A tryptophan on a largely hydrophobic helix was the landmark of this site on protein THEM6 from Rotaria sp. Silwood1. Facing it was a three-helix minibinder of 66 residues.

Target: MFDIGYAIRVFVLLWRYKGNKKYKNIFSQSVINGRCWPNDLDLNFHMNNSRYLRECDFGRYSYLIETGLWNAIIQRKKKYMKNSTIVVSALQVQYRQPIELGDKFQILTRINGWDDKAFYLEQFIIMDKNGQAAFSLLVRLVLIPRSLTPQILIDDLKIGSIKSPTLSTAVQAFRRNHQLTFSPIKSNI

Starting binder: SEEYERAFEEKTPEAKQFLEARGISVNHPKFRSAFYELFDAMENGAPDDEILAAEYNLAQVLAEAQ

Folding the sequences together gives this model.
């Protein structure tokens, strides 16, 4: 079933950010506001676990738009006649607090770094009522086609010679676990 | 209606195309007041909480029409 609310939220993010604005530094933290609506609830009257991830989707849209990375992907689609995109390949989540009907929160998104295959982002949902995290998320984002690497997309921004910082210990562990669990299991035939 | 359509086209043609590609017409009479409320809030720089409420209301109106 089509998620009309999702489409409207993305539309607003695109509308509010016009392509003529000066982009933020890629290491800046993106912040957007959110609220728990009746259609976010599960049968226990708390935000459904899948809806936490959905809110973080909007945070990633905002981050990519504000830093110019979204525009860089669009320009590559136009220049090379297509199929450049960015997708989530892995997530690590912690549900820290229930989010209740009417609760207001902020969605924070920032980059940790990148390697030759993926960007690594950190995201949080911070409750307005108490300033505490209700959700934390590590995200692995990959580019399609595979020949489009994170460094290539960063270089497209034309912001000097920016190299990835060292990934944090937590992100390095996440990266290693993903490598171990998604490696092909070679059959002895 | 025409003034809103012209402003919408001038500001974010890609965003309008995004909605229309998903079957959401900005001119459908049943959705008009909810859509104009969201449009006005965005153009007038309303607080984020007000914009979120207008987004939710528009989504509900569109869902009931489906």
């Amino acid at each position: 079933m089509f998620d009309i609310g999702y489409a409207i939220r993305v539309f607003v993010l695109l509308w509010r950010y016009k392509g003529n604005k000066k982009y933020k530094n890629i290491f800046s933290q993106s912040v957007i506001n959110g609220r728990c609506w009746p259609n976010d609830l599960d049968l226990n009257f708390h935000m459904n676990n899948s809806r936490y991830l959905r809110e973080c989707d909007f945070g990633r849209y905002s981050y990519l738009i504000e830093t110019g990375l979204w525009n860089a992907i669009i320009q590559r689609k136009k220049k090379y006649m297509k199929n450049s995109t960015i997708v989530v390949s892995a997530l690590q989540v912690q549900y820290r607090q229930p989010i209740e009907l009417g609760d207001k929160f902020q969605i924070l998104t920032r980059i940790n770094g990148w390697d030759d295959k993926a960007f690594y982002l950190e995201q949080f949902i911070i409750m307005d009522k108490n300033g505490q995290a209700a959700f934390s998320l590590l995200v692995r984002l990959v580019l399609i086609p595979r020949s489009l690497t994170p460094q290539i997309l960063i270089d497209d921004l034309k912001i000097g010679s920016i190299k990835s910082p060292t990934l944090s210990t937590a992100v390095q562990a996440f990266r290693r676990n993903h490598q171990l669990t998604f490696s092909p299991i070679k059959s002895n035939i | 209606s025409e003034e809103y359509e012209r402003a919408f086209e001038e500001k974010t043609p890609e965003a309008k195309q995004f909605l229309e590609a998903r079957g959401i017409s900005v001119n459908h009479p049943k959705f008009r007041s909810a859509f104009y409320e969201l449009f006005d809030a965005m153009e007038n720089g309303a607080p984020d909480d007000e914009i979120l409420a207008a987004e939710y209301n528009l989504a509900q109106v569109l869902a009931e029409a489906q």

Every structure here, and every gain, loss or tie, was computed rather than measured.

The binder's first two helices gathered around that tryptophan, the target's Trp15, and its neighbors Phe11 and Val12. Helix 3 reached from the target's Ile4 and Ile8 to its Trp37, forming salt bridges with its Arg9, Arg16 and Lys104. Each step made replacements in the parent sequence, the best binder up to that point.

## Step 1: Helices 1 and 3

Predicted binding with Ala7→Val, Phe8→Gly, Ala15→Pro and Leu52→Phe worsened, and the parent sequence stayed. Gly8 gave up packing against the target's Phe11 and Trp15, Phe52 traded the target's Arg9 and Gly34 for Trp37, and the binder shifted. Glycine and proline both tend to destabilize helices, so helix 1 may have suffered, though no replacement was isolated.

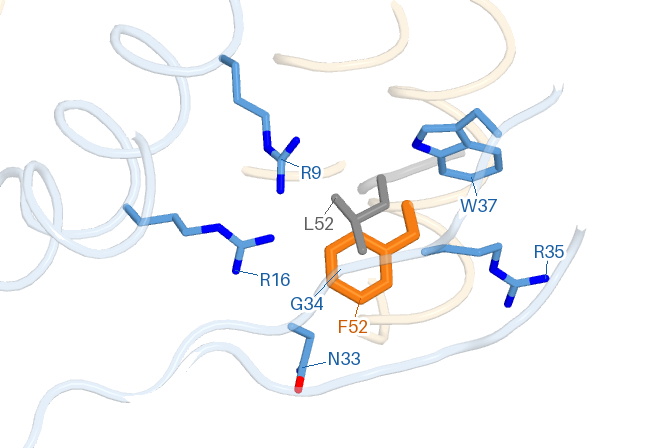
Leu52→Phe, with the old side chain gray, the new one orange, and target residues including Arg9, Asn33 and Trp37 blue. Here and below, any dashes link polar atoms that lie close in one sampled model; some don't hold up in repeat predictions, and the text doesn't count them.

## Step 2: Three alanines and a glutamate

The mutant carrying Ala15→Met, Glu37→Arg, Ala53→Leu and Ala59→Glu was predicted to be affinity-enhancing, and became the parent sequence. Leu53 settled against the target's Trp37, which alanine had only grazed. Glu59 met the target's Gly5 and hydrogen-bonded to its Asn39, despite lying near its like-charged Asp3. Met15 kept the target's Phe11 but lost Leu14, while Arg37 made no lasting contact. Longer side chains plausibly filled gaps, but the credit belonged to the group.

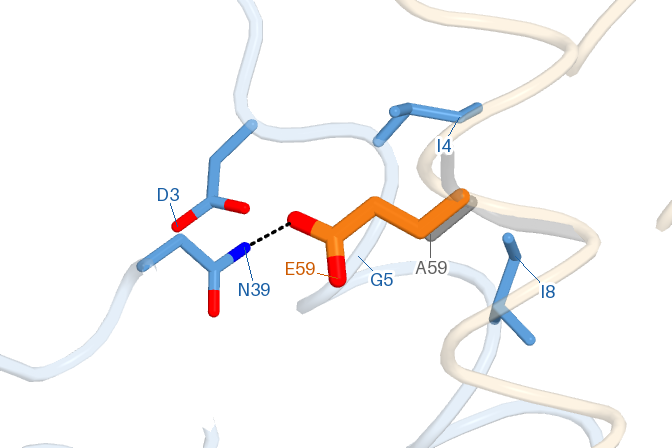
Ala59→Glu beside the target's Asp3, Gly5 and Asn39.

## Step 3: Branching at position 15

Met15→Ile brought essentially no predicted change from the parent sequence, which kept methionine. This helix 1 side chain moved from the target's Phe11 to its Ile8, while the binder's Phe35 and Met42 picked up Phe11, perhaps in compensation.

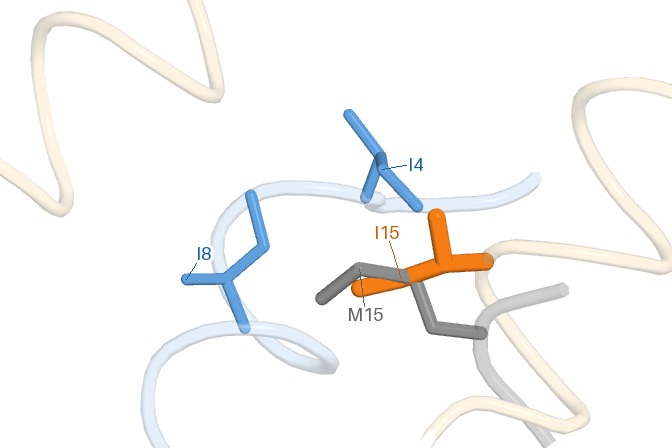
Met15→Ile near the target's Ile4 and Ile8, with the old binder laid onto the new pose.

## Step 4: Charges and serines

Owing to Glu14→Lys, Met42→Arg, Leu52→Ser and Glu55→Ser, the modelled complex weakened greatly, and the set was dropped. Arg42 lost the target's Val12 and brought a positive charge close to its Arg16. Ser55 gave up the salt bridge to the target's Arg9 and most of the surrounding packing. Ser52 left that arginine too, and Lys14 lost the target's Phe11. Any of these could have contributed.

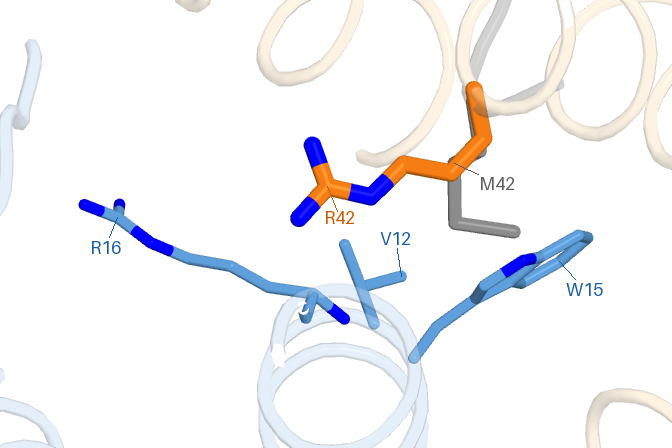
Met42→Arg beside the target's Val12, Trp15 and Arg16.

## Step 5: A ring at position 42

For variant Met42→Tyr, predicted affinity fell far below that of the parent sequence, so methionine remained in helix 2. Tyrosine still lay against the target's Val12 and Trp15, while the binder's Glu55 lost the target's Ile8. That hardly explained so large a drop, though a rigid ring may fit less well than flexible, nonpolar methionine.

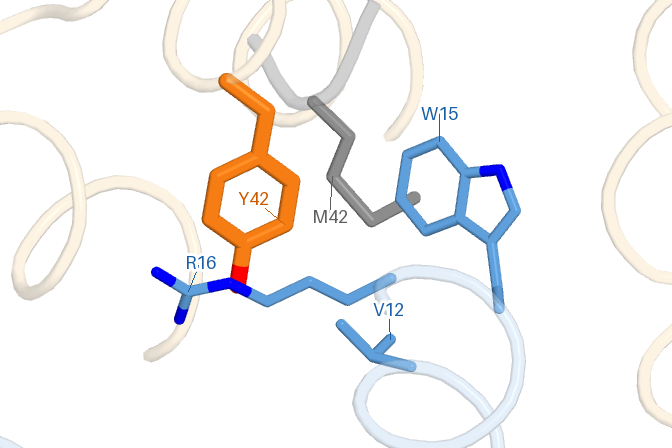
Met42→Tyr with the target's Val12, Trp15 and Arg16.

## Step 6: An isomer at position 38

Computed binding with Leu38→Ile worsened, and leucine was retained. From helix 2, leucine had rested on the target's Val12, whereas isoleucine only brushed it and Ile8. The two are similarly hydrophobic, so the position of the branch probably mattered.

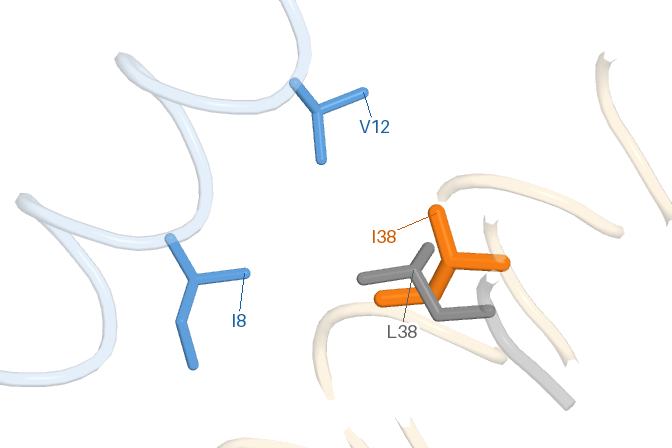
Leu38→Ile opposite the target's Ile8 and Val12.

## Step 7: A charge at position 38

The Leu38→Lys mutant was predicted to be strongly affinity-reducing and was discarded. No reliable arrangement of the complex emerged, so its contacts could not be read. Burying a charge where leucine had met the target's Val12 would presumably be costly.

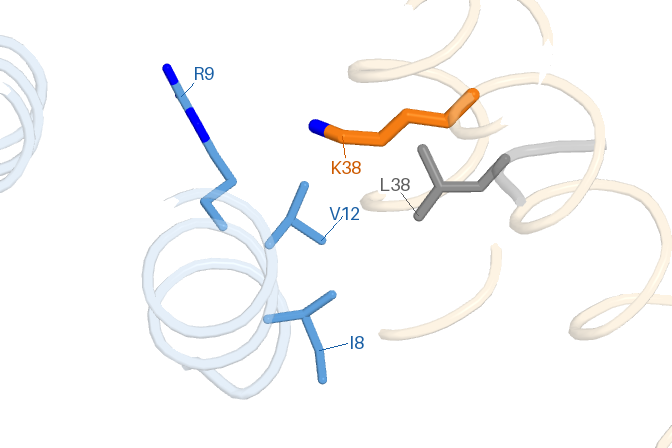
Leu38→Lys with the target's Ile8, Arg9 and Val12.

## Step 8: A ring at position 12

Thr12→Tyr left predicted binding about level with the parent sequence and was not adopted. Either side chain reached the target's Trp15 from helix 1. The binder's Glu43 gained a hydrogen bond to that tryptophan while its Lys11 lost contact, suggesting an exchange of interactions with little net effect.

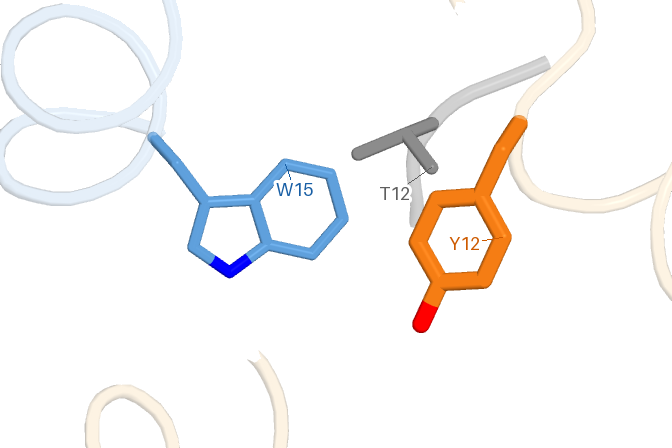
Thr12→Tyr by the target's Trp15, with the old binder laid onto the new pose.

## Step 9: Positions 10, 18, 53 and 56

With Glu10→Arg, Phe18→Arg, Leu53→Met and Tyr56→Phe, the predicted complex weakened sharply, and the parent sequence stood. Met53 and Phe56 preserved the packing around the target's Trp37. In helix 1, however, Arg18 lost the target's Ala7 and Phe11, and Arg10 lost a backbone hydrogen bond with its Lys18. The binder's Glu14 and Met15 also let go of Phe11. That pointed toward helix 1 without singling out a replacement.

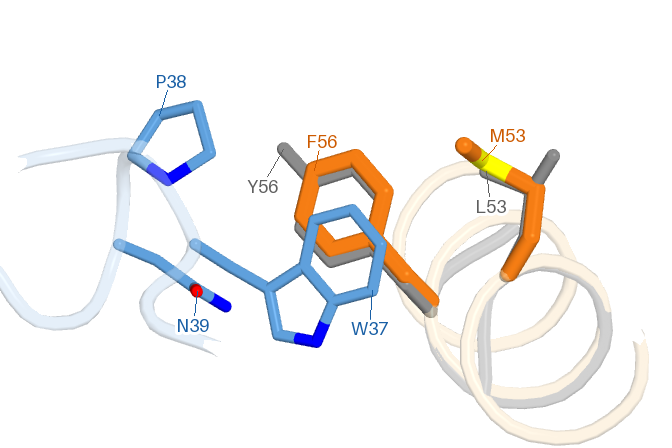
Tyr56→Phe and Leu53→Met near the target's Trp37, Pro38 and Asn39.

## Step 10: Positions 15, 55, 57 and 59

The variant with Met15→Ala, Glu55→Met, Asn57→Leu and Glu59→Ala had much lower computed affinity than the parent sequence and was set aside. Met55 kept glutamate's packing but could not form its salt bridge to the target's Arg9. Ala15 lost the target's Phe11, Ala59 lost the hydrogen bond to its Asn39, and position 57 still made no steady contact. Polar and nonpolar losses may both have counted.

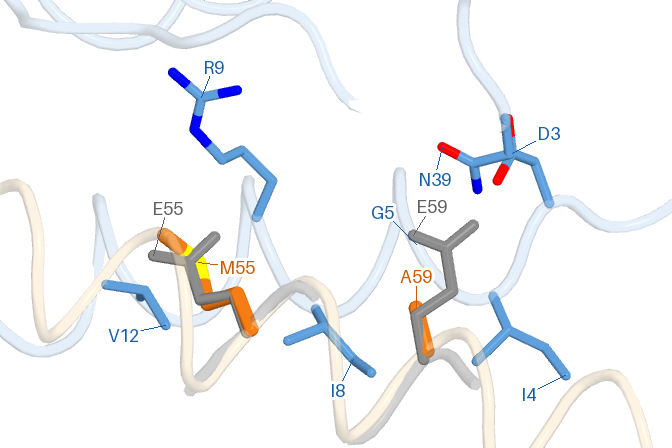
Glu55→Met and Glu59→Ala among the target's Gly5, Ile8, Arg9 and Asn39.

## Step 11: A charge at position 62

Predicted binding with Leu62→Lys declined, so leucine stayed. Near the end of helix 3, it had covered the target's Ile4, while lysine found no stable partner. This hydrophobic edge seemed to prefer a nonpolar neighbor.

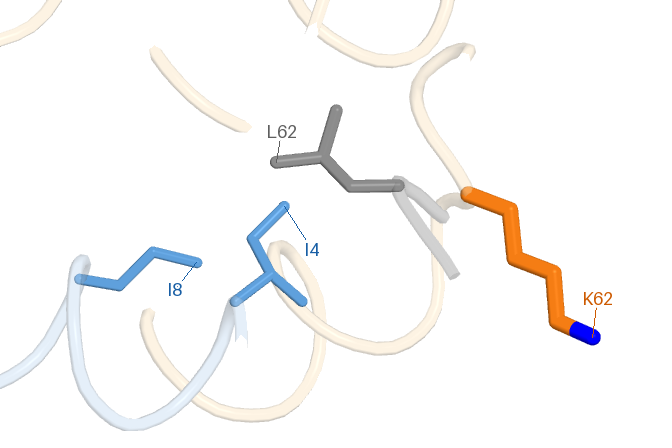
Leu62→Lys near the target's Ile4 and Ile8.

## Step 12: Positions 11, 14, 56 and 59

The mutant combining Lys11→Arg, Glu14→Asp, Tyr56→Ala and Glu59→Ala was computed to be roughly affinity-neutral and was not carried forward. Arg11 kept the target's Trp15, but Asp14 lost its Phe11, Ala56 its Pro38 and Ala59 its Asn39. New packing, including the binder's Ala59 and Ile24 against the target's Ile4, may have compensated. Neither Tyr56 nor Glu59 looked indispensable in this combination.

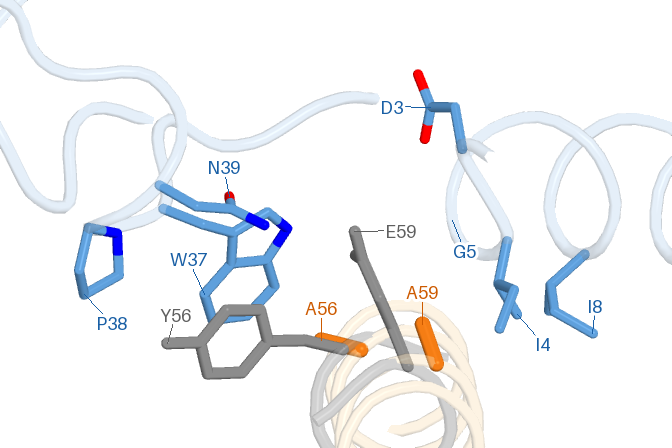
Glu59→Ala and Tyr56→Ala with the target's Ile4, Trp37, Pro38 and Asn39.

## Step 13: Histidine at position 22

Arg22→His was a predicted improvement on the parent sequence and was carried forward. Both side chains met the target's Phe2 from helix 1. Elsewhere, the binder's Glu14 gained the target's Leu14, and Leu38 gained its Trp15. A compact, mostly neutral ring may suit phenylalanine here, although the direct contact did not reveal why.

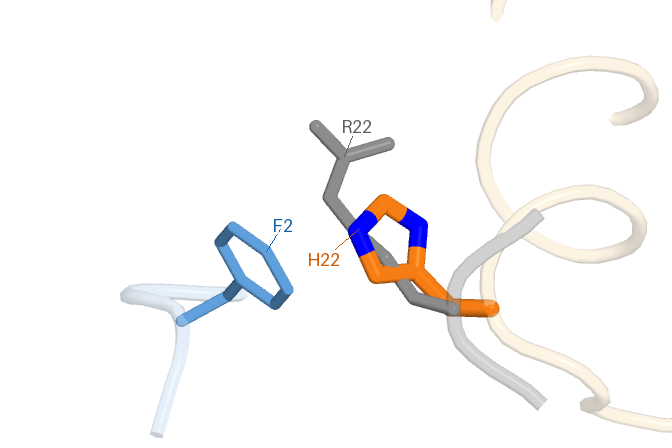
Arg22→His beside the target's Phe2.

## Step 14: A ring at position 52

Owing to Leu52→Phe alone, the modelled complex weakened severely, and leucine was kept. Phenylalanine retained the target's Arg9, Asn33 and Gly34 and added Trp37. Across the interface, the binder's Thr12 moved from the target's Trp15 to Phe11, and Glu14 lost its packing. The bulk on helix 3 may have disturbed the seating of helix 1.

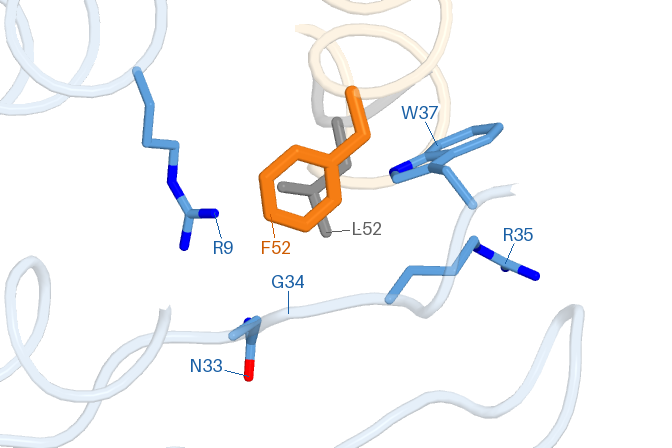
Leu52→Phe amid the target's Arg9, Asn33, Gly34 and Trp37.

## Step 15: A shorter amide at position 66

For variant Gln66→Asn, predicted affinity rose far above that of the parent sequence, and the replacement was kept. This terminal loop residue touched the target's Ile4 before and after. The binder's Ile24 gained that isoleucine and Phe18 gained the target's Val10, but other packing was lost, so the contacts left the size of the gain unexplained.

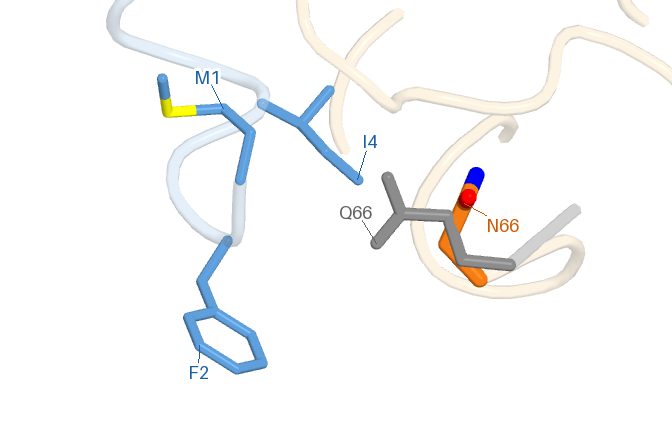
Gln66→Asn near the target's Met1, Phe2 and Ile4.

## The resulting binder

The best design came from step 15 and was predicted to bind far better than the start. It carried Ala15→Met, Arg22→His, Glu37→Arg, Ala53→Leu, Ala59→Glu and Gln66→Asn.

Final binder: SEEYERAFEEKTPEMKQFLEAHGISVNHPKFRSAFYRLFDAMENGAPDDEILLAEYNLEQVLAEAN

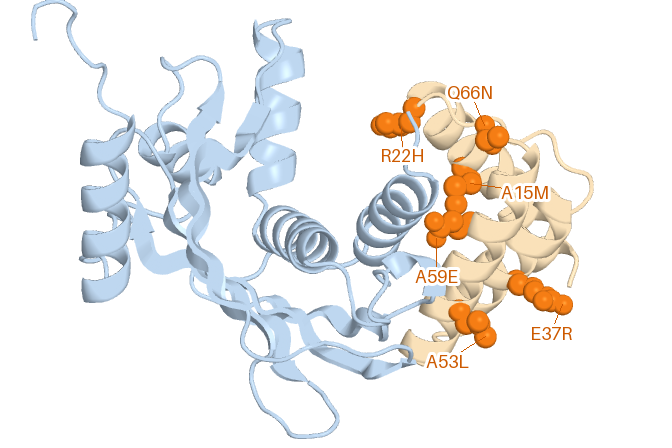
The final complex, with the target pale blue, the binder pale orange and side chains that differ from the start as orange spheres.

The predictions favored closely fitted nonpolar side chains along the target's helix: Leu38 against its Val12, Met42 against its Val12 and Trp15, and Leu62 against its Ile4. Single replacements also favored histidine at binder position 22, asparagine at 66 and leucine over phenylalanine at 52. Evidence came only from grouped changes for hydrophobic cover of the target's Phe11 by Met15 and Phe18, for Leu53 on its Trp37, and for acidic Glu55 opposite its Arg9.

The predictions disfavored lysine at binder positions 38 and 62, isoleucine at 38, the aromatic rings tried at 42 and 52 and, less certainly, helix breakers in helix 1. At these packed positions, the target appeared to reward a matching shape more than added bulk.